# Antibody variants against a WGR domain-containing protein

The target was a WGR domain-containing protein from a Neisseriales bacterium.

Target sequence: MIYMVNHQKQRFYWLSIQEDIFGQWCVVKVYGGLNNSHYREIWEACESRILASQRMFDIENVRRKRGYIYANTKTPEDYVLTPEIIN

Starting antibody Fv, with its heavy (HC) and light (LC) chains each numbered sequentially: VH: QVQLQQSGAEVKKPGESLKISCKGSGYTFTNYLIGWVRQMPGKGLEWMGIIDPGVSDIRYSPSFQGQVTISADKSISTAYMQWSSLKASDTAMYYCARDGGEILTEYIQEFNWNFDIWGQGTMVTVSS VL: DIQMTQSPSTLSASVGDRVTITCRASQSSGFRLAWYQQKPGKAPKLLIYQAGTRQSGVPSRFSGSESGTEFTLTISSLQPDDFATYYCQQFLNKQITFGQGTKLEIK

Co-folded model of the target and the binder:
Amino acid sequence: MIYMVNHQKQRFYWLSIQEDIFGQWCVVKVYGGLNNSHYREIWEACESRILASQRMFDIENVRRKRGYIYANTKTPEDYVLTPEIIN
Amino acid sequence: QVQLQQSGAEVKKPGESLKISCKGSGYTFTNYLIGWVRQMPGKGLEWMGIIDPGVSDIRYSPSFQGQVTISADKSISTAYMQWSSLKASDTAMYYCARDGGEILTEYIQEFNWNFDIWGQGTMVTVSS
Amino acid sequence: DIQMTQSPSTLSASVGDRVTITCRASQSSGFRLAWYQQKPGKAPKLLIYQAGTRQSGVPSRFSGSESGTEFTLTISSLQPDDFATYYCQQFLNKQITFGQGTKLEIK
Repeated sequence: MIYMVNHQKQRFYWLSIQEDIFGQWCVVKVYGGLNNSHYREIWEACESRILASQRMFDIENVRRKRGYIYANTKTPEDYVLTPEIIN
Repeated sequence: QVQLQQSGAEVKKPGESLKISCKGSGYTFTNYLIGWVRQMPGKGLEWMGIIDPGVSDIRYSPSFQGQVTISADKSISTAYMQWSSLKASDTAMYYCARDGGEILTEYIQEFNWNFDIWGQGTMVTVSS
Repeated sequence: DIQMTQSPSTLSASVGDRVTITCRASQSSGFRLAWYQQKPGKAPKLLIYQAGTRQSGVPSRFSGSESGTEFTLTISSLQPDDFATYYCQQFLNKQITFGQGTKLEIK
């Protein structure tokens, strides 16, 4: 589980590896703004847990190059925003 | 208008077979998963299984594995549930429901794992 | 296995009341929880997903929150149209599981 923030953009990026409902290993990506309820969760299926790990590290590296830094946190729930739909 | 239209009520005897249908309209059928939910008379909701109609990947709830068959025909935007031999305990309302998460590519789905559109239900009565 | 326990099973309330329905998971999914409303003879209707996100068209008096394995649905000012049965639903460990339901009745 990896949690990163970009303080300049005020955005977060959360990464984990989980099985979907069909039992496929996925990279789970949760990202959005730090100070609003607007976020997305995307499940990307991979052929194996090992390939999901490789994919997750690739995504992590791209975020690092774009100015994201690790947020020292205990769980995603410590940073969970109460989502509100912005109309 | 996005909707799921289910086949009509069924009155059957124990041992008979049955196939009920759920037709999606107003959206791209293969871009969303279809789940099935049972509600026994006076009882709560029970998840039975789910299908990706584009590739026919199916996941059954452990409680229903081997009890029913879920299938789809994507050419007519229709999902099915089928019993080979009905029991009196199969008497229930059966809903199909669309998972709200769009399948963006073969491998990528936006999360929901919950049901945003429901069919009207098919009442199945199995009695001697 | 995975259990979702709702409380109370039945709730009597008056129009205008604030009501809270609780769903307790045997294992936490984090925020992968939804709330549904079902009226007699009708299909369920999605109210809340991702623990606190309102579905389009759902009145703002409905809200959801979570703390650990405990999830709440709150109706801030009960309306006549809100008398129904409410279900929580979770995705966890490759399964979709519903709570047993809470019947909200008019006092």

All structures and binding effects here were computed rather than measured, so they may be mistaken.

## HC E110Q, LC T53G and LC I96F

In the starting design, the first baseline, HC E110 in CDR-H3 formed a salt bridge with target R40 and lay against target I42. LC I96 in CDR-L3 touched target I21, while LC T53 in CDR-L2 had no lasting contact.

Honestly, this variant looked like a wash in the predictions, and the baseline stayed. The pose shifted, but HC Q110 still reached target I42 and hydrogen-bonded to R40, and LC F96 still met target I21. A neutral amide may have been an adequate partner for the arginine, although gains and losses elsewhere could have hidden a cost.

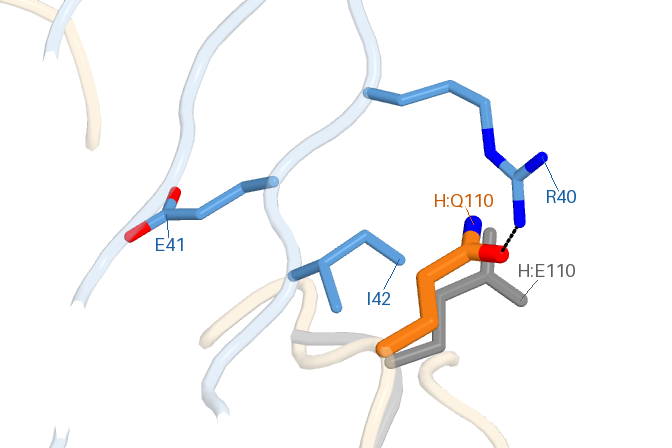
HC E110Q beside target R40, E41 and I42, with the old side chain gray, the new one orange and target residues blue. Dashes in these pictures mark polar contacts in a single prediction; some don't hold up in repeat predictions, and the text doesn't count them.

## HC I51T and HC I58V

Both of these CDR-H2 isoleucines only grazed target F22.

Here the replacements kept predicted binding steady, and neither was retained. The smaller threonine and valine grazed target F22 too, suggesting that these positions contributed little directly.

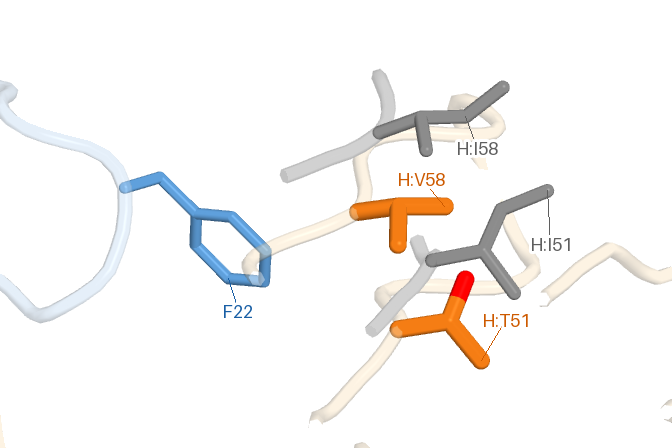
HC I51T and HC I58V near target F22.

## HC E106D and HC I108L

In CDR-H3, HC I108 rested on target E44, and HC E106 made no persistent contact.

After the two replacements, modelled affinity was about the same, so the baseline stood. HC L108 reached target I42 as well as E44, while HC F111 lost its packing against target E41. Both replacements preserved side-chain character, which probably limited their effect.

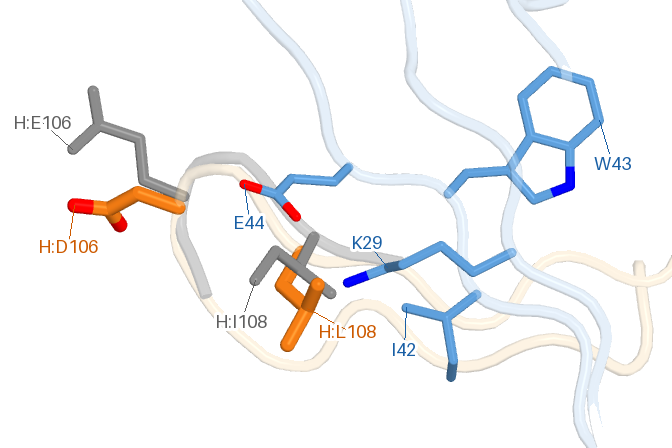
HC I108L and HC E106D with target K29, I42, W43 and E44.

## HC D57K

HC D57 in CDR-H2 lay against F22, an aromatic residue in a target loop.

The D57K variant looked like an improvement in predicted binding and became the baseline. The lysine kept the contact with target F22 and also reached target Q24, packing against it and forming a hydrogen bond. The pose shifted, and HC R59 gained a hydrogen bond to the backbone of target I21.

This replacement came alone, so the credit belonged to it. Lysine probably suited the site because its long hydrocarbon stem could lie along the ring while its amine reached a polar partner. Removing a negative charge near target E19 and D20 may also have helped.

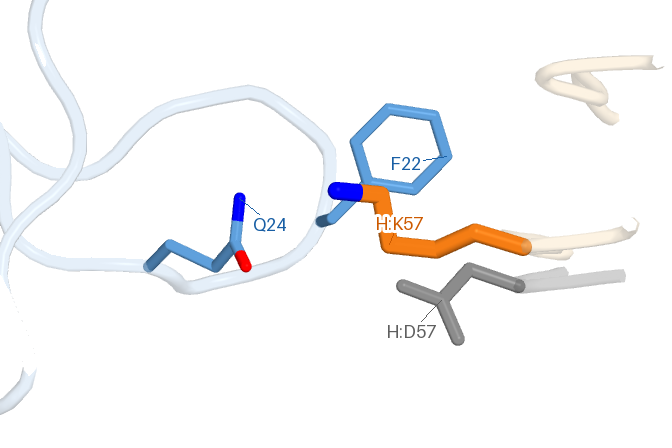
HC D57K with target F22 and Q24.

## HC D52E and HC Y107R

HC D52 in CDR-H2 was only lightly touching target F22 in this baseline. HC Y107 in CDR-H3 shared a main-chain hydrogen bond with target A45.

Here the pair left computed binding about level and was set aside. HC E52 sat more fully against target F22, and HC R107 kept the bond to target A45. Because that bond joined two backbones, it presumably did not need a particular side chain.

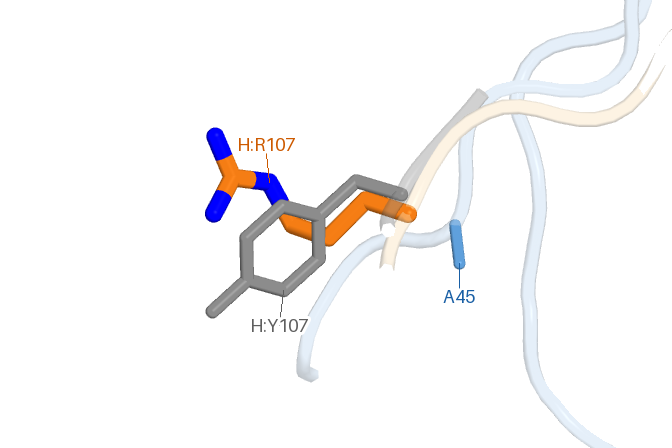
HC Y107R beside target A45.

## HC K57D and LC R32Q

HC K57 touched target F22 and hydrogen-bonded to target Q24. LC R32 in CDR-L1 made a salt bridge with target E41 and a hydrogen bond to target Q18.

After these replacements, predicted affinity was lower, and the baseline was kept. The restored HC D57 no longer reached target Q24, and LC Q32 offered only a hydrogen bond to target E41. HC F111 also lost its backbone bond to target E41, and HC I108 left target E44. Undoing the favorable lysine probably explained at least part of the decline, so the glutamine could not be judged separately.

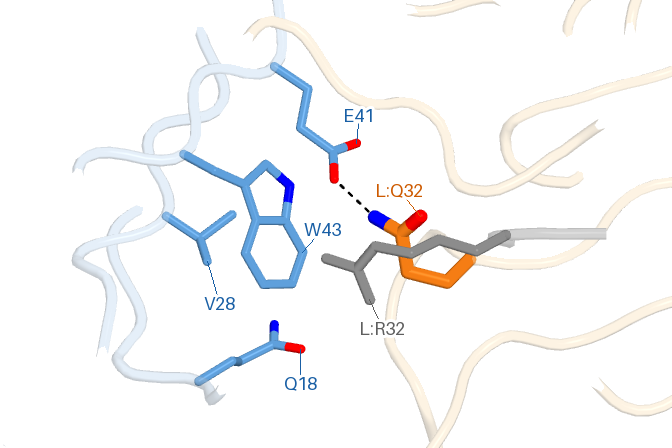
LC R32Q with target Q18, V28, E41 and W43.

## HC Q109R, HC F111M and LC R32H

HC Q109 and HC F111 paired CDR-H3 with a target strand, through backbone hydrogen bonds to W43 and E41 respectively. The HC F111 ring also lay on target W43, and LC R32 engaged target Q18 and E41.

This variant looked like a step forward in the predictions, and all three replacements entered the baseline. Both backbone bonds survived. HC R109 added a salt bridge to target D20, and HC M111 took over the packing on target W43. LC H32 lost target Q18 but lay against target E41 and hydrogen-bonded to it.

The new charge pair was a plausible contributor, though no replacement was isolated. A salt bridge from LC position 32 was evidently dispensable in this combination.

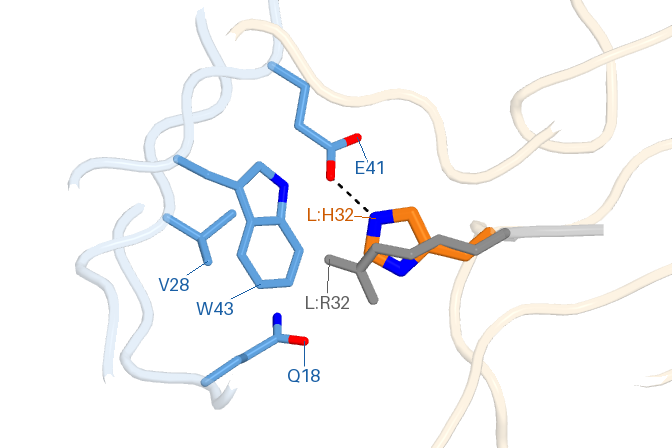
LC R32H with target Q18, V28, E41 and W43.

## HC M111Q and LC I96W

HC M111 bonded to the backbone of target E41 and rested on target W43. LC I96 touched target I21.

Here the replacements raised predicted binding, and both were carried forward. HC Q111 and LC W96 kept the same partners, but the pose moved. HC W113 gained a hydrogen bond to target E41, LC K94 gained one to the backbone of target D20, and HC I108 regained a contact with target E44. Meanwhile, HC W47 and HC I50 lost target I21, and HC I50 lost target F22 as well.

The bulky tryptophan may have reseated the target loop in a way that favored the new bonds. That remained an inference, since the glutamine arrived with it.

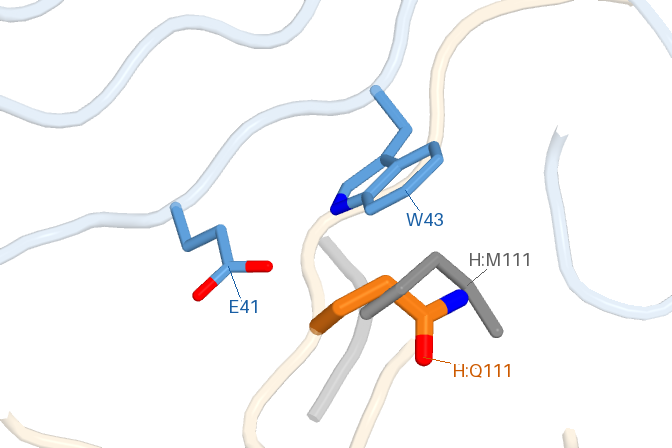
HC M111Q with target E41 and W43.

## HC D99E and HC Q111M

HC D99 in CDR-H3 had no stable contact with the target. HC Q111 held the backbone bond to target E41 and lay on target W43.

After this pair, modelled affinity was higher, giving a new baseline. HC E99 still made no stable contact, HC M111 kept both interactions, and HC W113 now packed against target E41.

Nonpolar methionine may have suited the tryptophan ring better than glutamine did, or the glutamate may have altered the loop from within. The contacts could not separate these possibilities.

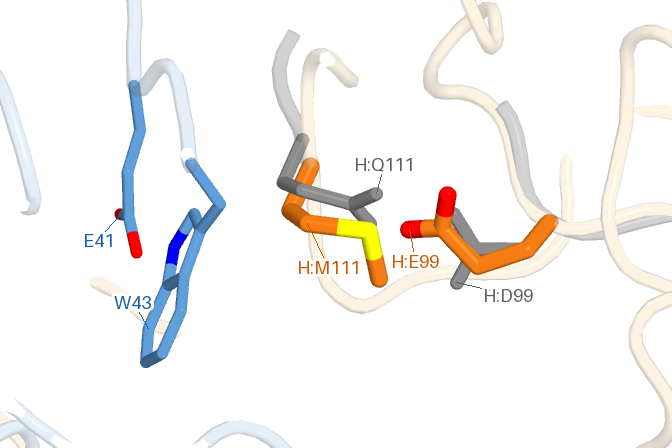
HC Q111M and HC D99E with target E41 and W43, the old binder laid onto the new pose.

## HC Y107K and LC L33F

HC Y107 made its backbone bond to target A45, while LC L33 in CDR-L1 did not engage the target.

Honestly, the predictions made this variant look like a wash, and it was dropped. HC K107 preserved the bond and LC F33 found no partner. As with arginine earlier, position 107 seemed to contribute mainly its main chain.

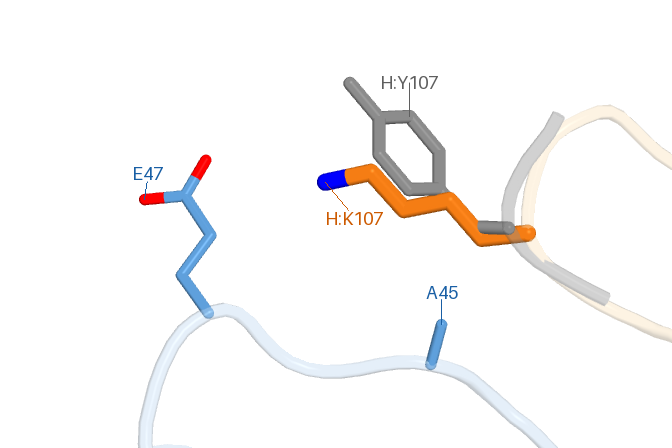
HC Y107K near target A45 and E47.

## HC T105S and HC Y107K

HC T105 in CDR-H3 had no regular target partner, and HC Y107 was bonded to the backbone of target A45.

Here computed binding held steady, leaving the baseline in place. The lysine again kept the backbone bond, and the serine made no regular contact, so the interface probably changed little.

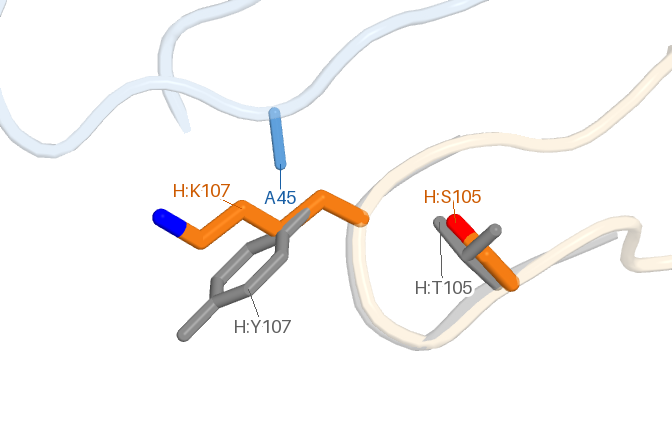
HC Y107K and HC T105S near target A45.

## HC M111I, LC F31L and LC H32Y

HC M111 lay on target W43 and bonded to the backbone of target E41. In CDR-L1, LC F31 packed against target Y39 and Y79, and LC H32 hydrogen-bonded to target E41.

After the three replacements, predicted affinity was lower, and none was kept. HC I111 retained its interactions and added packing on target E41. LC Y32 kept the hydrogen bond, spread across target Y39, E41, L81, T82 and P83, and bonded to the backbone of L81. LC L31, however, left both target tyrosines and merely brushed V80 and T82.

Losing the aromatic packing at LC position 31 may have outweighed these additions, though the bulkier tyrosine or branched isoleucine could also have been responsible. A broader set of contacts did not guarantee a better prediction.

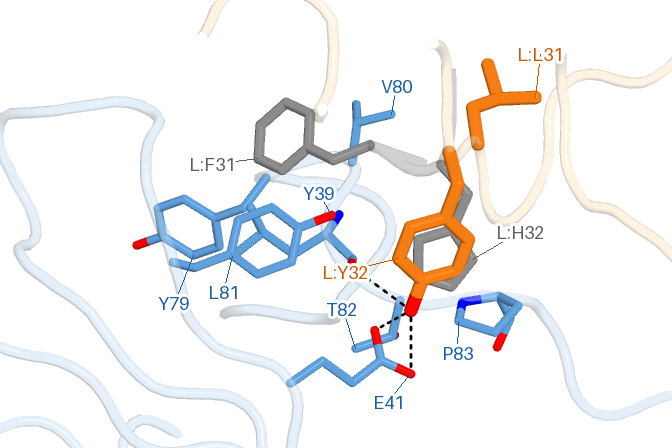
LC H32Y and LC F31L with target Y39, E41, Y79, V80, L81, T82 and P83.

## HC T105S and LC N93Y

HC T105 had no lasting contact, and LC N93 in CDR-L3 just brushed target E84.

The variant looked like a draw in predicted binding and was not adopted. HC S105 found no partner, and LC Y93 likewise only brushed target E84. Both positions seemed peripheral.

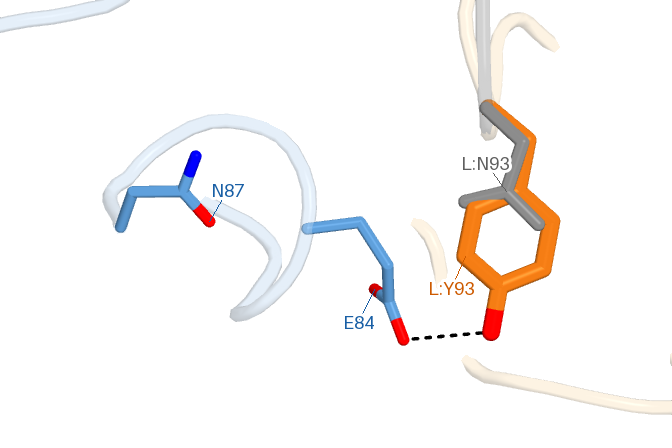
LC N93Y near target E84 and N87.

## HC D116A and LC N93Y

HC D116 in CDR-H3 made no steady contact, while LC N93 skimmed target E84.

Here modelled binding stayed level, as did the baseline. HC A116 remained unengaged, and LC Y93 skimmed target L81. The salt bridge between HC R109 and target D20, which had faded from the baseline, reappeared without a clear benefit. That cast some doubt on its importance.

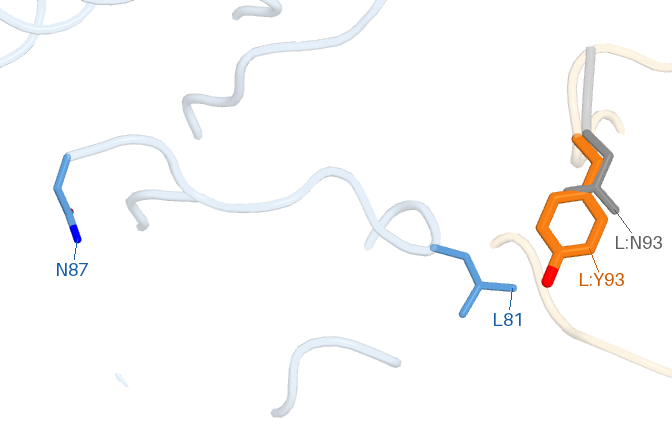
LC N93Y near target L81 and N87.

## LC L33F and LC N93Y

LC L33 had no persistent partner, and LC N93 had only its faint contact with target E84.

After both became aromatic, predicted affinity was essentially the same, and the baseline remained. Neither ring made a steady contact, which probably explained why the added bulk brought nothing.

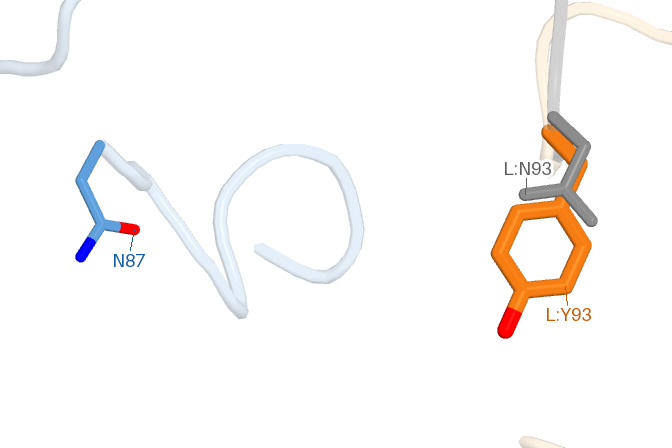
LC N93Y near target N87.

## HC Y107K, LC L33F and LC N93Y

Of the original residues, HC Y107 bonded to the backbone of target A45, LC N93 grazed target E84, and LC L33 had no stable contact.

Honestly, the combination looked like a wash by computation and was not retained. HC K107 kept the bond, LC F33 stayed unengaged, and LC Y93 grazed target P83. Replacements that had been neutral in pairs showed no sign of cooperating.

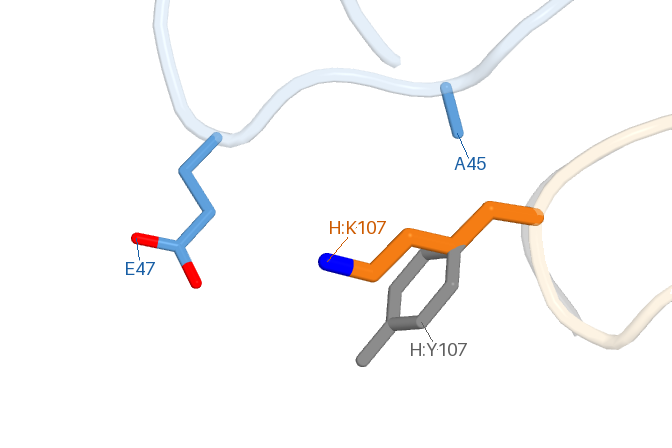
HC Y107K near target A45 and E47.

## LC S28I and LC S29G

Neither of these CDR-L1 serines held a steady contact with the target.

Here predicted binding was about unchanged, and the serines stayed. LC I28 lightly touched target E77, and LC G29 found no partner. This part of the loop probably lay too far out to matter much.

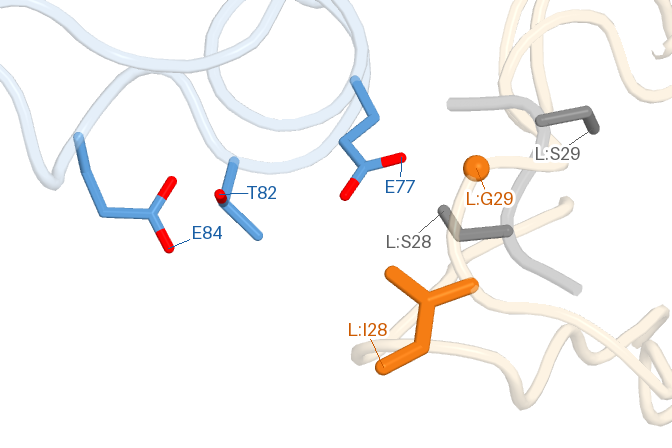
LC S29G and LC S28I with target E77, T82 and E84.

## LC N93Y

LC N93 made only a glancing contact with target E84.

After N93Y alone, modelled affinity was about the same, so the baseline was kept. The tyrosine packed against target P83 this time. Its partner had varied from one variant to another, suggesting that the ring had no well-defined site.

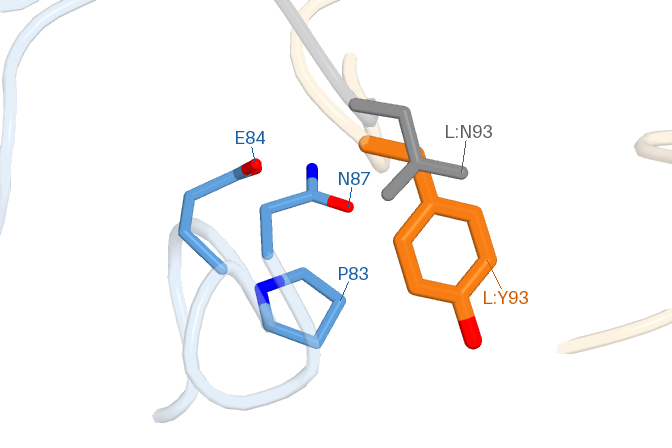
LC N93Y with target P83, E84 and N87.

## The best design

The best design was the baseline established by HC D99E and HC Q111M. It differed from the start by HC D57K, D99E, Q109R and F111M, and by LC R32H and I96W. Its predicted binding was far better than that of the starting design, and its interface was modelled with confidence.

Final sequence: VH: QVQLQQSGAEVKKPGESLKISCKGSGYTFTNYLIGWVRQMPGKGLEWMGIIDPGVSKIRYSPSFQGQVTISADKSISTAYMQWSSLKASDTAMYYCAREGGEILTEYIREMNWNFDIWGQGTMVTVSS VL: DIQMTQSPSTLSASVGDRVTITCRASQSSGFHLAWYQQKPGKAPKLLIYQAGTRQSGVPSRFSGSESGTEFTLTISSLQPDDFATYYCQQFLNKQWTFGQGTKLEIK

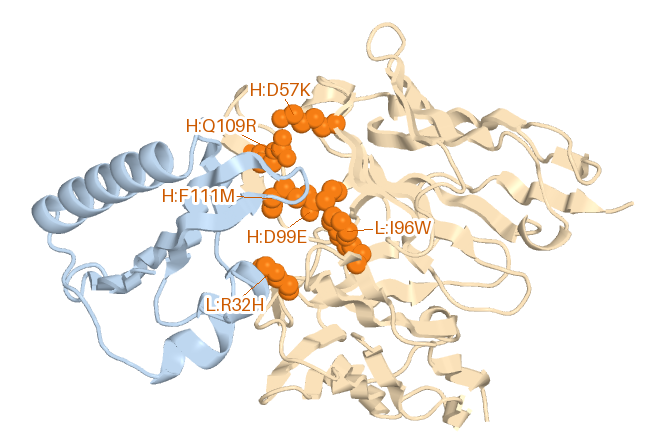
The whole final complex, with the target pale blue, the binder pale orange and side chains that differ from the start shown as orange spheres.

## What the predictions favored for this target

The predictions favored a CDR-H3 that paired with the target strand, with the backbones of HC residues 107, 109 and 111 bonded to target A45, W43 and E41. Position 107 accepted tyrosine, arginine or lysine. The best design placed methionine at HC 111 against target W43 and arginine at HC 109, whose salt bridge to target D20 was intermittent. HC E110 paired with target R40, although glutamine seemed tolerable there.

Target I21 and F22 formed a second anchor, covered by rings and hydrocarbon surfaces. HC W113, LC F91, LC K94 and LC W96 surrounded I21, while HC L33, D52, K57 and R59 met F22. The clearest single preference was for lysine over aspartate at HC 57, where the long side chain could hydrogen-bond to target Q24.

Target E41 was served by hydrogen bonds from LC H32 and HC W113, with no need for a salt bridge. Nearby, LC F31 packed on target Y39 and Y79, and LC Q50 bonded to target H38 and the backbone of Y39.

The predictions argued against restoring HC D57 alongside LC Q32, and against combining LC L31 and Y32 with HC I111. They gave no reason to add bulk at LC 28, 33 or 93, where larger side chains left predicted binding about where it was.